Q: The target is profilin from Bathycoccaceae: MSGWDAMIESLSVIAVPDGDAAALSACCIADHAGNVWGQSAQFPGFNADEARALMALFADPIERASEGITIGGSRYVFLNGGDDYGVVRGKRGAQHGVVIKKTKTAFVIGIHGDNLETRQVSAHVEQFGDYLASQGM

The starting antibody Fv, numbered sequentially along each chain, is: VH: QVQLVQSGAEVKKPGSSVKVSCEASGVTSKKRYYSWVRQAPGQGLEWMGGIDPESGTANYAQKFQGRVTITADGLTSTVYMELSRLRSEDTAVYFCARSLANGPRFAFIFAIWGQGTMVTVSA VL: DIQMTQSPSSLSASVGDRVTITCRASQSVFMFLNWYQQKPGKAPSLLIFSGFNRRSGVPSRFSGSGSGTDFTLTISSLQPEDFATYYCQQNEDYEGTFGQGTKVEIK

Predicted structure:
Amino acid sequence: MSGWDAMIESLSVIAVPDGDAAALSACCIADHAGNVWGQSAQFPGFNADEARALMALFADPIERASEGITIGGSRYVFLNGGDDYGVVRGKRGAQHGVVIKKTKTAFVIGIHGDNLETRQVSAHVEQFGDYLASQGM
Amino acid sequence: QVQLVQSGAEVKKPGSSVKVSCEASGVTSKKRYYSWVRQAPGQGLEWMGGIDPESGTANYAQKFQGRVTITADGLTSTVYMELSRLRSEDTAVYFCARSLANGPRFAFIFAIWGQGTMVTVSA
Amino acid sequence: DIQMTQSPSSLSASVGDRVTITCRASQSVFMFLNWYQQKPGKAPSLLIFSGFNRRSGVPSRFSGSGSGTDFTLTISSLQPEDFATYYCQQNEDYEGTFGQGTKVEIK
Repeated sequence: MSGWDAMIESLSVIAVPDGDAAALSACCIADHAGNVWGQSAQFPGFNADEARALMALFADPIERASEGITIGGSRYVFLNGGDDYGVVRGKRGAQHGVVIKKTKTAFVIGIHGDNLETRQVSAHVEQFGDYLASQGM
Repeated sequence: QVQLVQSGAEVKKPGSSVKVSCEASGVTSKKRYYSWVRQAPGQGLEWMGGIDPESGTANYAQKFQGRVTITADGLTSTVYMELSRLRSEDTAVYFCARSLANGPRFAFIFAIWGQGTMVTVSA
Repeated sequence: DIQMTQSPSSLSASVGDRVTITCRASQSVFMFLNWYQQKPGKAPSLLIFSGFNRRSGVPSRFSGSGSGTDFTLTISSLQPEDFATYYCQQNEDYEGTFGQGTKVEIK
């Protein structure tokens, strides 16, 4: 087991109130060029074109919001975010969402279904990003 | 809100057995792993074993292999731990605990604990 | 078998102090390290799981850091309710081994 595999295992599960837990549908940690460092088994993929589009969205969300967020070929409607807090959030229909935290070197990507609210996923994904930042990433 | 309620304190003679129960209430539909952890007076925490109640599969710490049996009753949402051939060194508080999540490693993150059951072994 | 060694075994501190407790594993446990708080006569309570994840409802003054073999629990400003014994516990190898505990006492 690699250290990234252990990180992905930990990222995939969110503690929710009353000692319960819920799972992300998929998750990934990658660099800003689209090279995947680790991913869950169900993660749909991430590539250089998607990474470039995502970097552009972080830099200018007002200009780019109408393009949405594309991860693994799936498109999400942009909700909010940008470089100010280093996070972007998107939705795909009523039941699916995505949260991406950008650190100095990485994207931390969490995809969820109707078992989680985007704000719960955001808190979790951002905490992982903050941890990576504390390690110089 | 899930709660774990354990059976009452026990006083036992050496060589006998004890069976402690742990009843889960407020349980969601999600399946979880249940563990038994003991603590001798003034000492630290020691994992004894656990069970997946859905499959009935139990695992035991090597130290307790052959003396401990962990079982589950899905109808009553109760997990049991039986420790045999008791010695004075087995005097401890016995806790049951419910895992945070399903999964090989998450089964060993102990999110919810019972109140503990004191077992005293004396001649 | 993976052994977990905590230090110090006990410490005395005042309300408002920054407290640091360390935990060392005999071999890498990656991120699979958890922290529990136990008050006298009570069951343990999960504070932090998988190295740094605070359980819902745990105050932000508690933080965890580290990976591999060396882990730290920090209490940034000790409160009266934080005087307790703290245990680290690894969950890498399906046995859930605990450290010996660190007692935090009032000075």

A: All structures and effects on binding described here come from computation, with no experiment behind them.

Q: What happens with heavy F106Y, light F32L and light N53K?

A: This design is a poorer predicted binder, so the starting sequence remains the template. There, heavy F106 lies against target E9 and V13, light F32 against target M1, A6 and E9, and light N53 against target F128. The variant cannot be placed reliably, so its contacts cannot identify the cause.

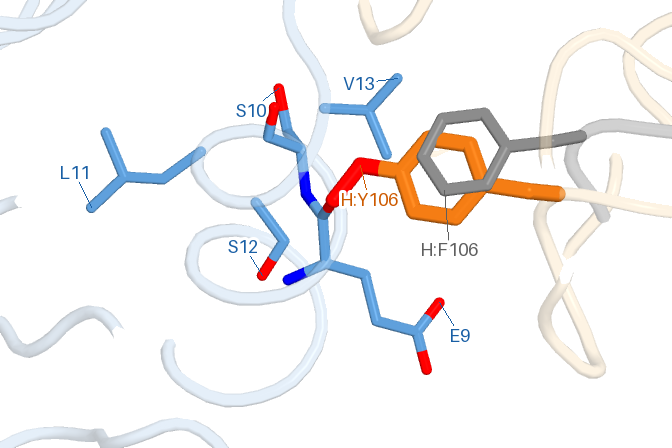
Heavy F106Y near target E9, S10 and V13, with the old side chain gray, the new one orange and target residues blue. Throughout, dashed lines are the polar contacts of just the one model drawn; the text counts only contacts that most of the models share.

Q: And light R55M, in CDR-L2?

A: The modelled interface improves, and this becomes the template. Arginine only grazes target G19, whereas methionine settles against it. Glycine leaves its backbone exposed, and a flexible, uncharged side chain may cover that surface more easily than a charged one.

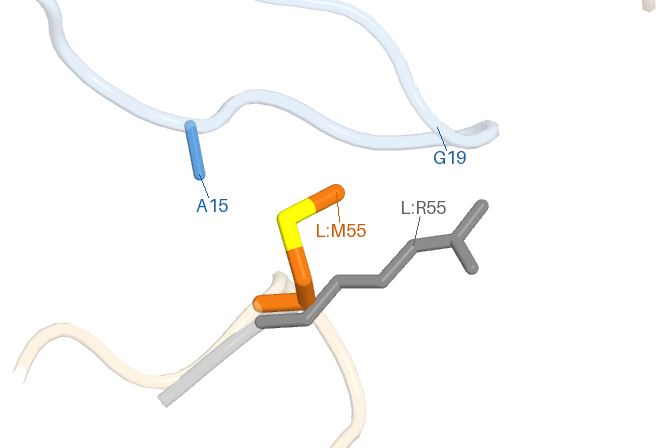
Light R55M with target A15 and G19.

Q: What about light M31I, F32W and N53Q together?

A: The calculation favors them, and all three enter the template. Light I31 keeps the contact with target M7 and adds A6. Light W32 lies along target A6, E9 and S10, giving up M1. Light Q53 still hydrogen-bonds to target S10 and touches F128, but loses the bond to Q127. Elsewhere, heavy A111 meets target G19, while the heavy R105 salt bridge to target E9 and the light F52 backbone bond to target Q127 disappear. Better coverage of the target's first helix may outweigh those losses, though no edit can be credited alone.

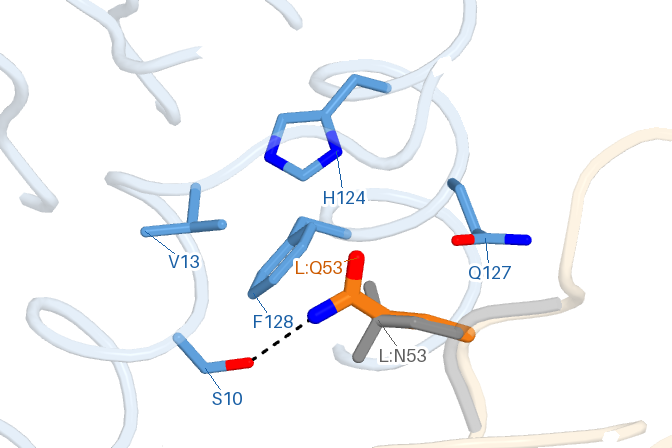
Light N53Q with target S10, H124, Q127 and F128.

Q: How does heavy K30N in CDR-H1 fare?

A: Predicted binding is essentially unchanged, and the template keeps lysine. Heavy K30 forms a salt bridge with target D20 and a hydrogen bond to the A21 backbone, while the shorter, neutral asparagine makes no lasting contact. Heavy R32 also pairs with target D20, and heavy R105 regains its bridge to target E9, which may cushion the loss.

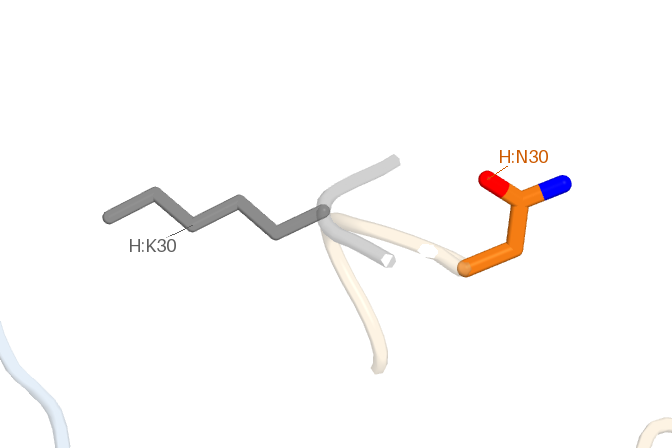
Heavy K30N, with the old binder laid onto the new pose and no target residue near enough to draw.

Q: Suppose heavy L100I joins light I31L and S56I?

A: The calculation has no real preference, so the template stands. Heavy I100 keeps target A21 but loses D20, and light L31 keeps target M7 but loses A6. Light I56 covers target A15, V16 and P17, where serine merely brushes the last two. The gains and losses may cancel.

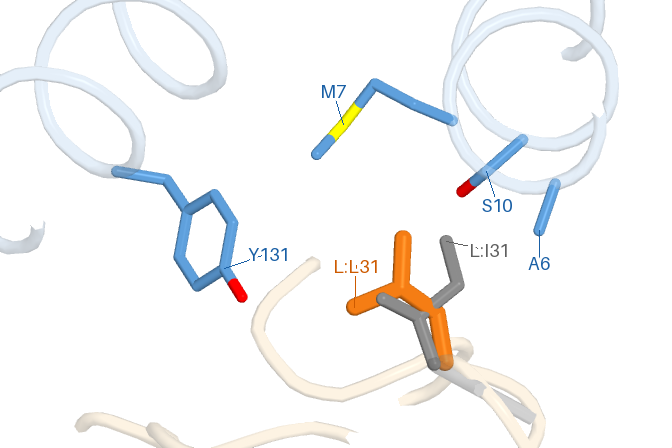
Light I31L with target A6, M7, S10 and Y131.

Q: What does heavy R32Y do?

A: The modelled interface holds level, and arginine stays. The salt bridge to target D20 becomes a tyrosine hydrogen bond. Heavy R98 gains a bond to the target G19 backbone, and heavy Q1 leaves target D18. A neutral donor seems adequate at this position.

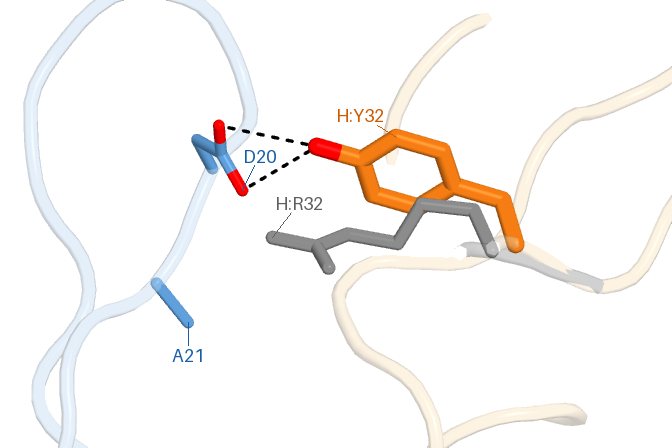
Heavy R32Y with target D20 and A21.

Q: And heavy F106L and I112V with light I31V?

A: They are predicted to destabilize the complex and are dropped. Heavy L106 still meets target E9 and V13, and heavy V112 still meets target G19, but light V31 holds only target M7, losing A6. Each side chain shrinks, so looser packing is plausible. Other contacts appear, however, including heavy P104 with target E9, so the contacts explain the result only partly.

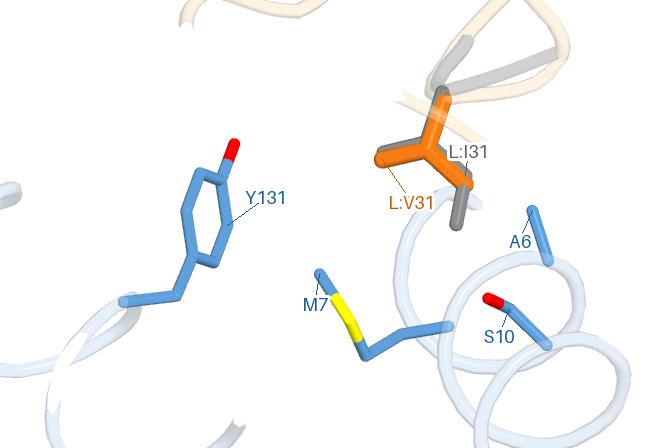
Light I31V with target A6, M7, S10 and Y131.

Q: What comes of heavy L100T with light S50R and F52N?

A: The modelled interface deteriorates sharply, leaving the template as it is. There, heavy L100 rests on target D20 and A21, light S50 skims target S10, and light F52 nestles among target M7, Q127, F128 and Y131. The variant has no trustworthy pose. Losing hydrophobic surface or crowding the helix with arginine could each be responsible.

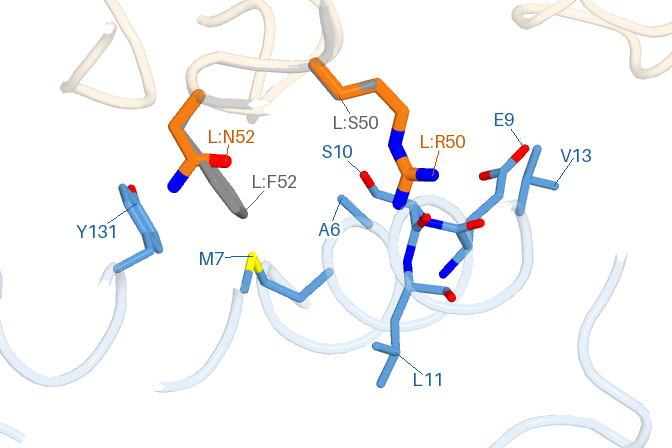
Light S50R and F52N, laid onto the earlier design's pose, near target M7, S10 and Y131.

Q: How about heavy L100R with light I31V and F52Y?

A: This is a much poorer predicted binder, and nothing carries forward. The edits put a charge where leucine meets target D20 and A21, shorten the side chain facing target A6 and M7, and add a hydroxyl to the ring beside target F128 and Y131. The new contacts are too uncertain to read. This design and the previous one both make heavy 100 polar, which casts suspicion on that change without isolating it.

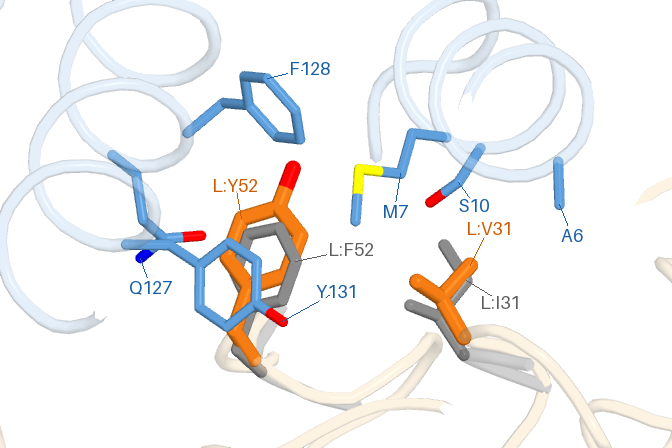
Light F52Y and I31V with target A6, M7, F128 and Y131.

Q: What if heavy R32Y, F106Y and A111G are combined?

A: The predicted stability of the complex hardly moves, so the template is kept. Heavy Y32 touches and hydrogen-bonds to target D20. Heavy Y106 stays on target V13 and bonds to the E9 backbone, while heavy G111 nearly loses target G19. Heavy R98 gains a salt bridge to target D20, but light G66 loses its backbone bond to target Y131. Tyrosine evidently can fit at heavy 106, which hints that the light edits hurt the first design.

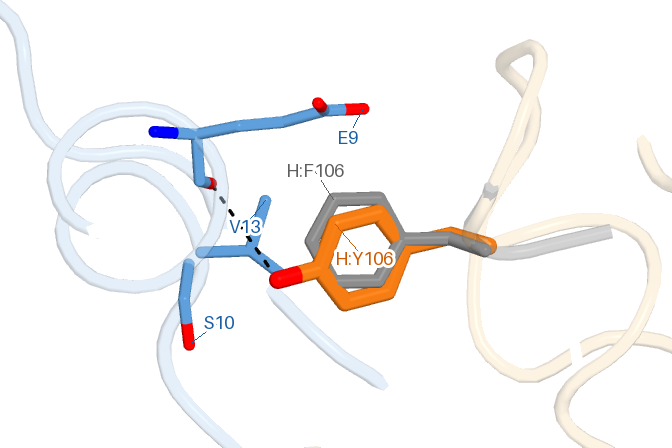
Heavy F106Y with target E9, S10 and V13.

Q: And light S50T, F52Y and S56D?

A: They make neither a better nor a poorer predicted binder, and are not adopted. Light T50 sits more closely on target S10 and hydrogen-bonds to it, and light D56 rests on target V16 and P17. Light Y52 retains target Q127, F128 and Y131 but loses M7, which light I31 also leaves. Since tyrosine is tolerated here, F52Y alone is unlikely to explain the earlier steep decline.

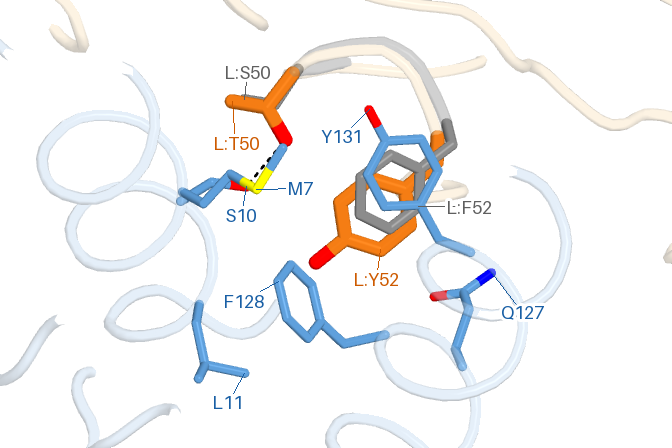
Light F52Y and S50T with target S10, Q127, F128 and Y131.

Q: What about heavy P104K, I109V and A111G, all in CDR-H3?

A: These edits are predicted to stabilize the complex, and they form the new template. Heavy 104 and 109 make no persistent target contact before or after, and heavy G111 has less contact with target G19 than alanine does. The gains lie elsewhere: heavy R98 pairs with target D20, heavy R32 bonds to the target A21 backbone, and heavy A101 reaches target V13. Heavy F106 loses target E9, and light G66 loses target Y131. Removing proline and adding glycine may let the loop settle differently, though A111G brought no net gain in its earlier combination.

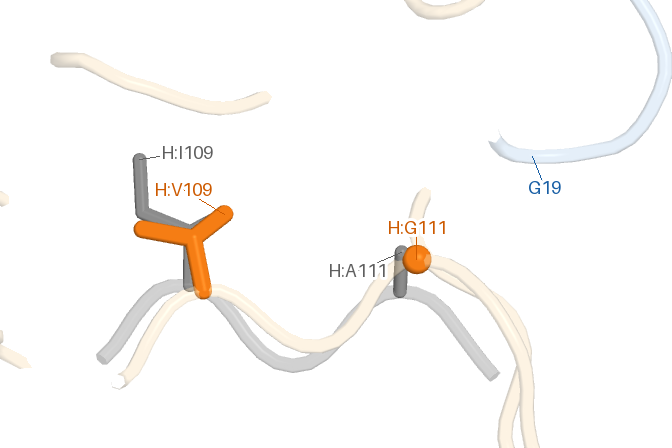
Heavy A111G and I109V with target G19.

Q: How do heavy G111L, light F49Y and light F52E fare?

A: The calculation strongly disfavors them, and the template is unchanged. There, heavy G111 just reaches target G19, light framework residue F49 covers target V13 and A15, and light F52 meets target F128 and Y131. No dependable pose emerges for the variant. Glutamate seems ill suited to that aromatic patch, but the added bulk at the other sites could also matter.

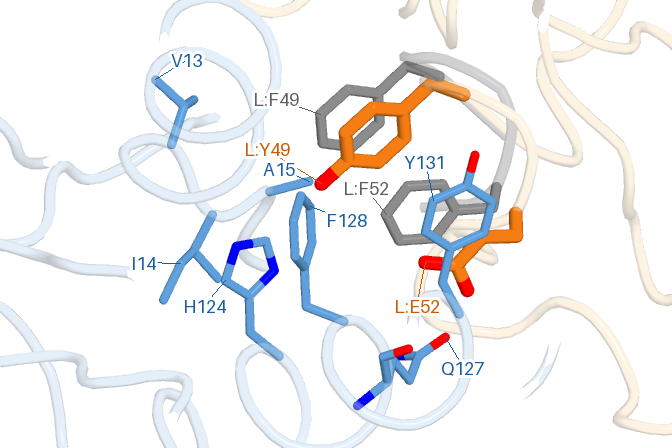
Light F52E and F49Y with target V13, A15, F128 and Y131.

Q: And heavy G111A with light Q53R and R54L?

A: The modelled interface is about as good as before, so the template stays. Heavy A111 restores contact with target G19. Light R53 keeps glutamine's bonds to target S10 and H124, and adds a bond to the V13 backbone and contact with F128. However, light L54 lacks the backbone bond to target Q127, the heavy R98 bridge to target D20 goes, and heavy A101 and light F49 leave target V13. Across these designs, that bridge appears with glycine at heavy 111, suggesting a link.

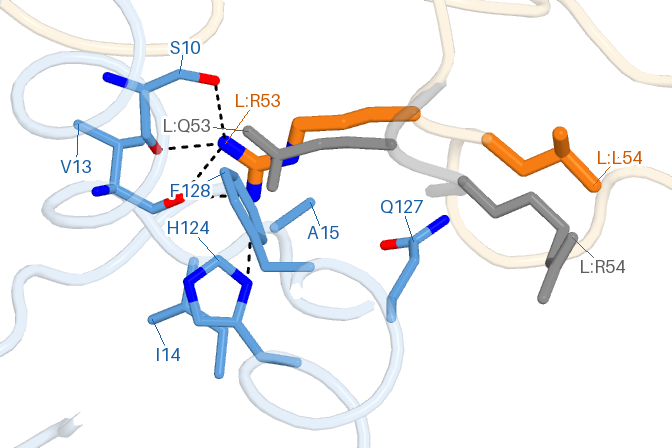
Light Q53R and R54L with target S10, V13, H124, Q127 and F128.

Q: What does light F52L do on its own?

A: It gives a poorer predicted binder, so phenylalanine stays. Leucine keeps target Y131 and gains a backbone bond to Q127, but loses F128, while light I31 loses target M7. This isolated edit suggests that a broad ring spans the aromatic patch better than a smaller aliphatic group.

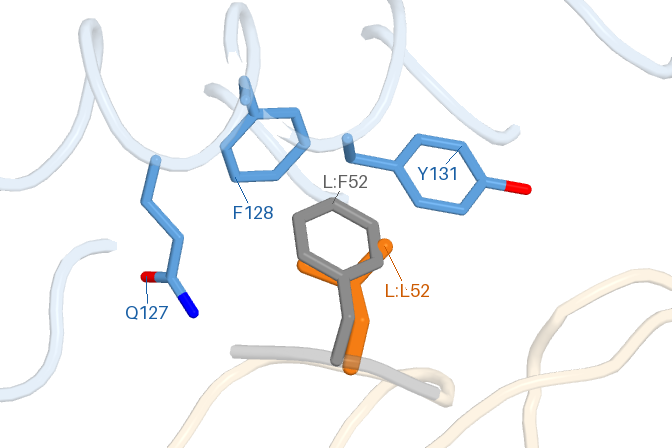
Light F52L with target Q127, F128 and Y131.

Q: Which design is best overall?

A: The one carrying light M31I, F32W, N53Q and R55M with heavy P104K, I109V and A111G. It is a far better predicted binder than the start, with a confidently modelled interface: VH: QVQLVQSGAEVKKPGSSVKVSCEASGVTSKKRYYSWVRQAPGQGLEWMGGIDPESGTANYAQKFQGRVTITADGLTSTVYMELSRLRSEDTAVYFCARSLANGKRFAFVFGIWGQGTMVTVSA VL: DIQMTQSPSSLSASVGDRVTITCRASQSVFIWLNWYQQKPGKAPSLLIFSGFQRMSGVPSRFSGSGSGTDFTLTISSLQPEDFATYYCQQNEDYEGTFGQGTKVEIK

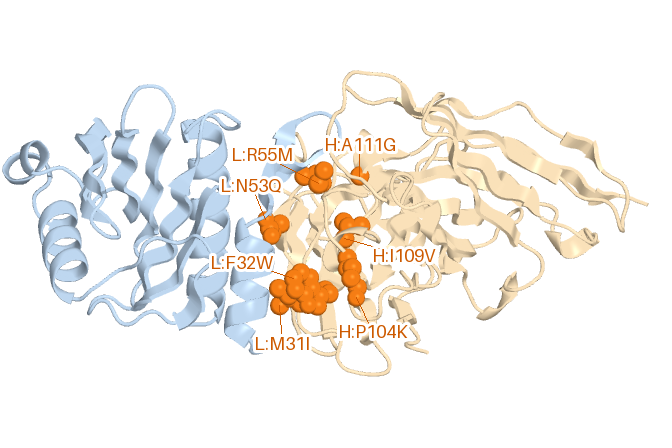
The whole final complex, target pale blue and binder pale orange, with side chains that differ from the start as orange spheres.

Q: What does this target want from a binder?

A: The predictions favor hydrophobic cover on its helices: an aromatic ring at light 52 against target F128 and Y131, and light I31 and W32 along target A6, M7, E9 and S10. Light Q53 supplies hydrogen bonds to target S10 and H124, while heavy F106 and light F49 cover target V13. Target G19 suits methionine over arginine at light 55. Around target D20 and A21, the favored arrangement is heavy L100 with donors at heavy 30, 32 and 98, although the charge at either 30 or 32 can be spared.

The predictions argue most directly against replacing the ring at light 52 with leucine. On the weaker evidence of combined edits, they also disfavor asparagine or glutamate there, threonine or arginine at heavy 100, and shrinking several packing side chains at once.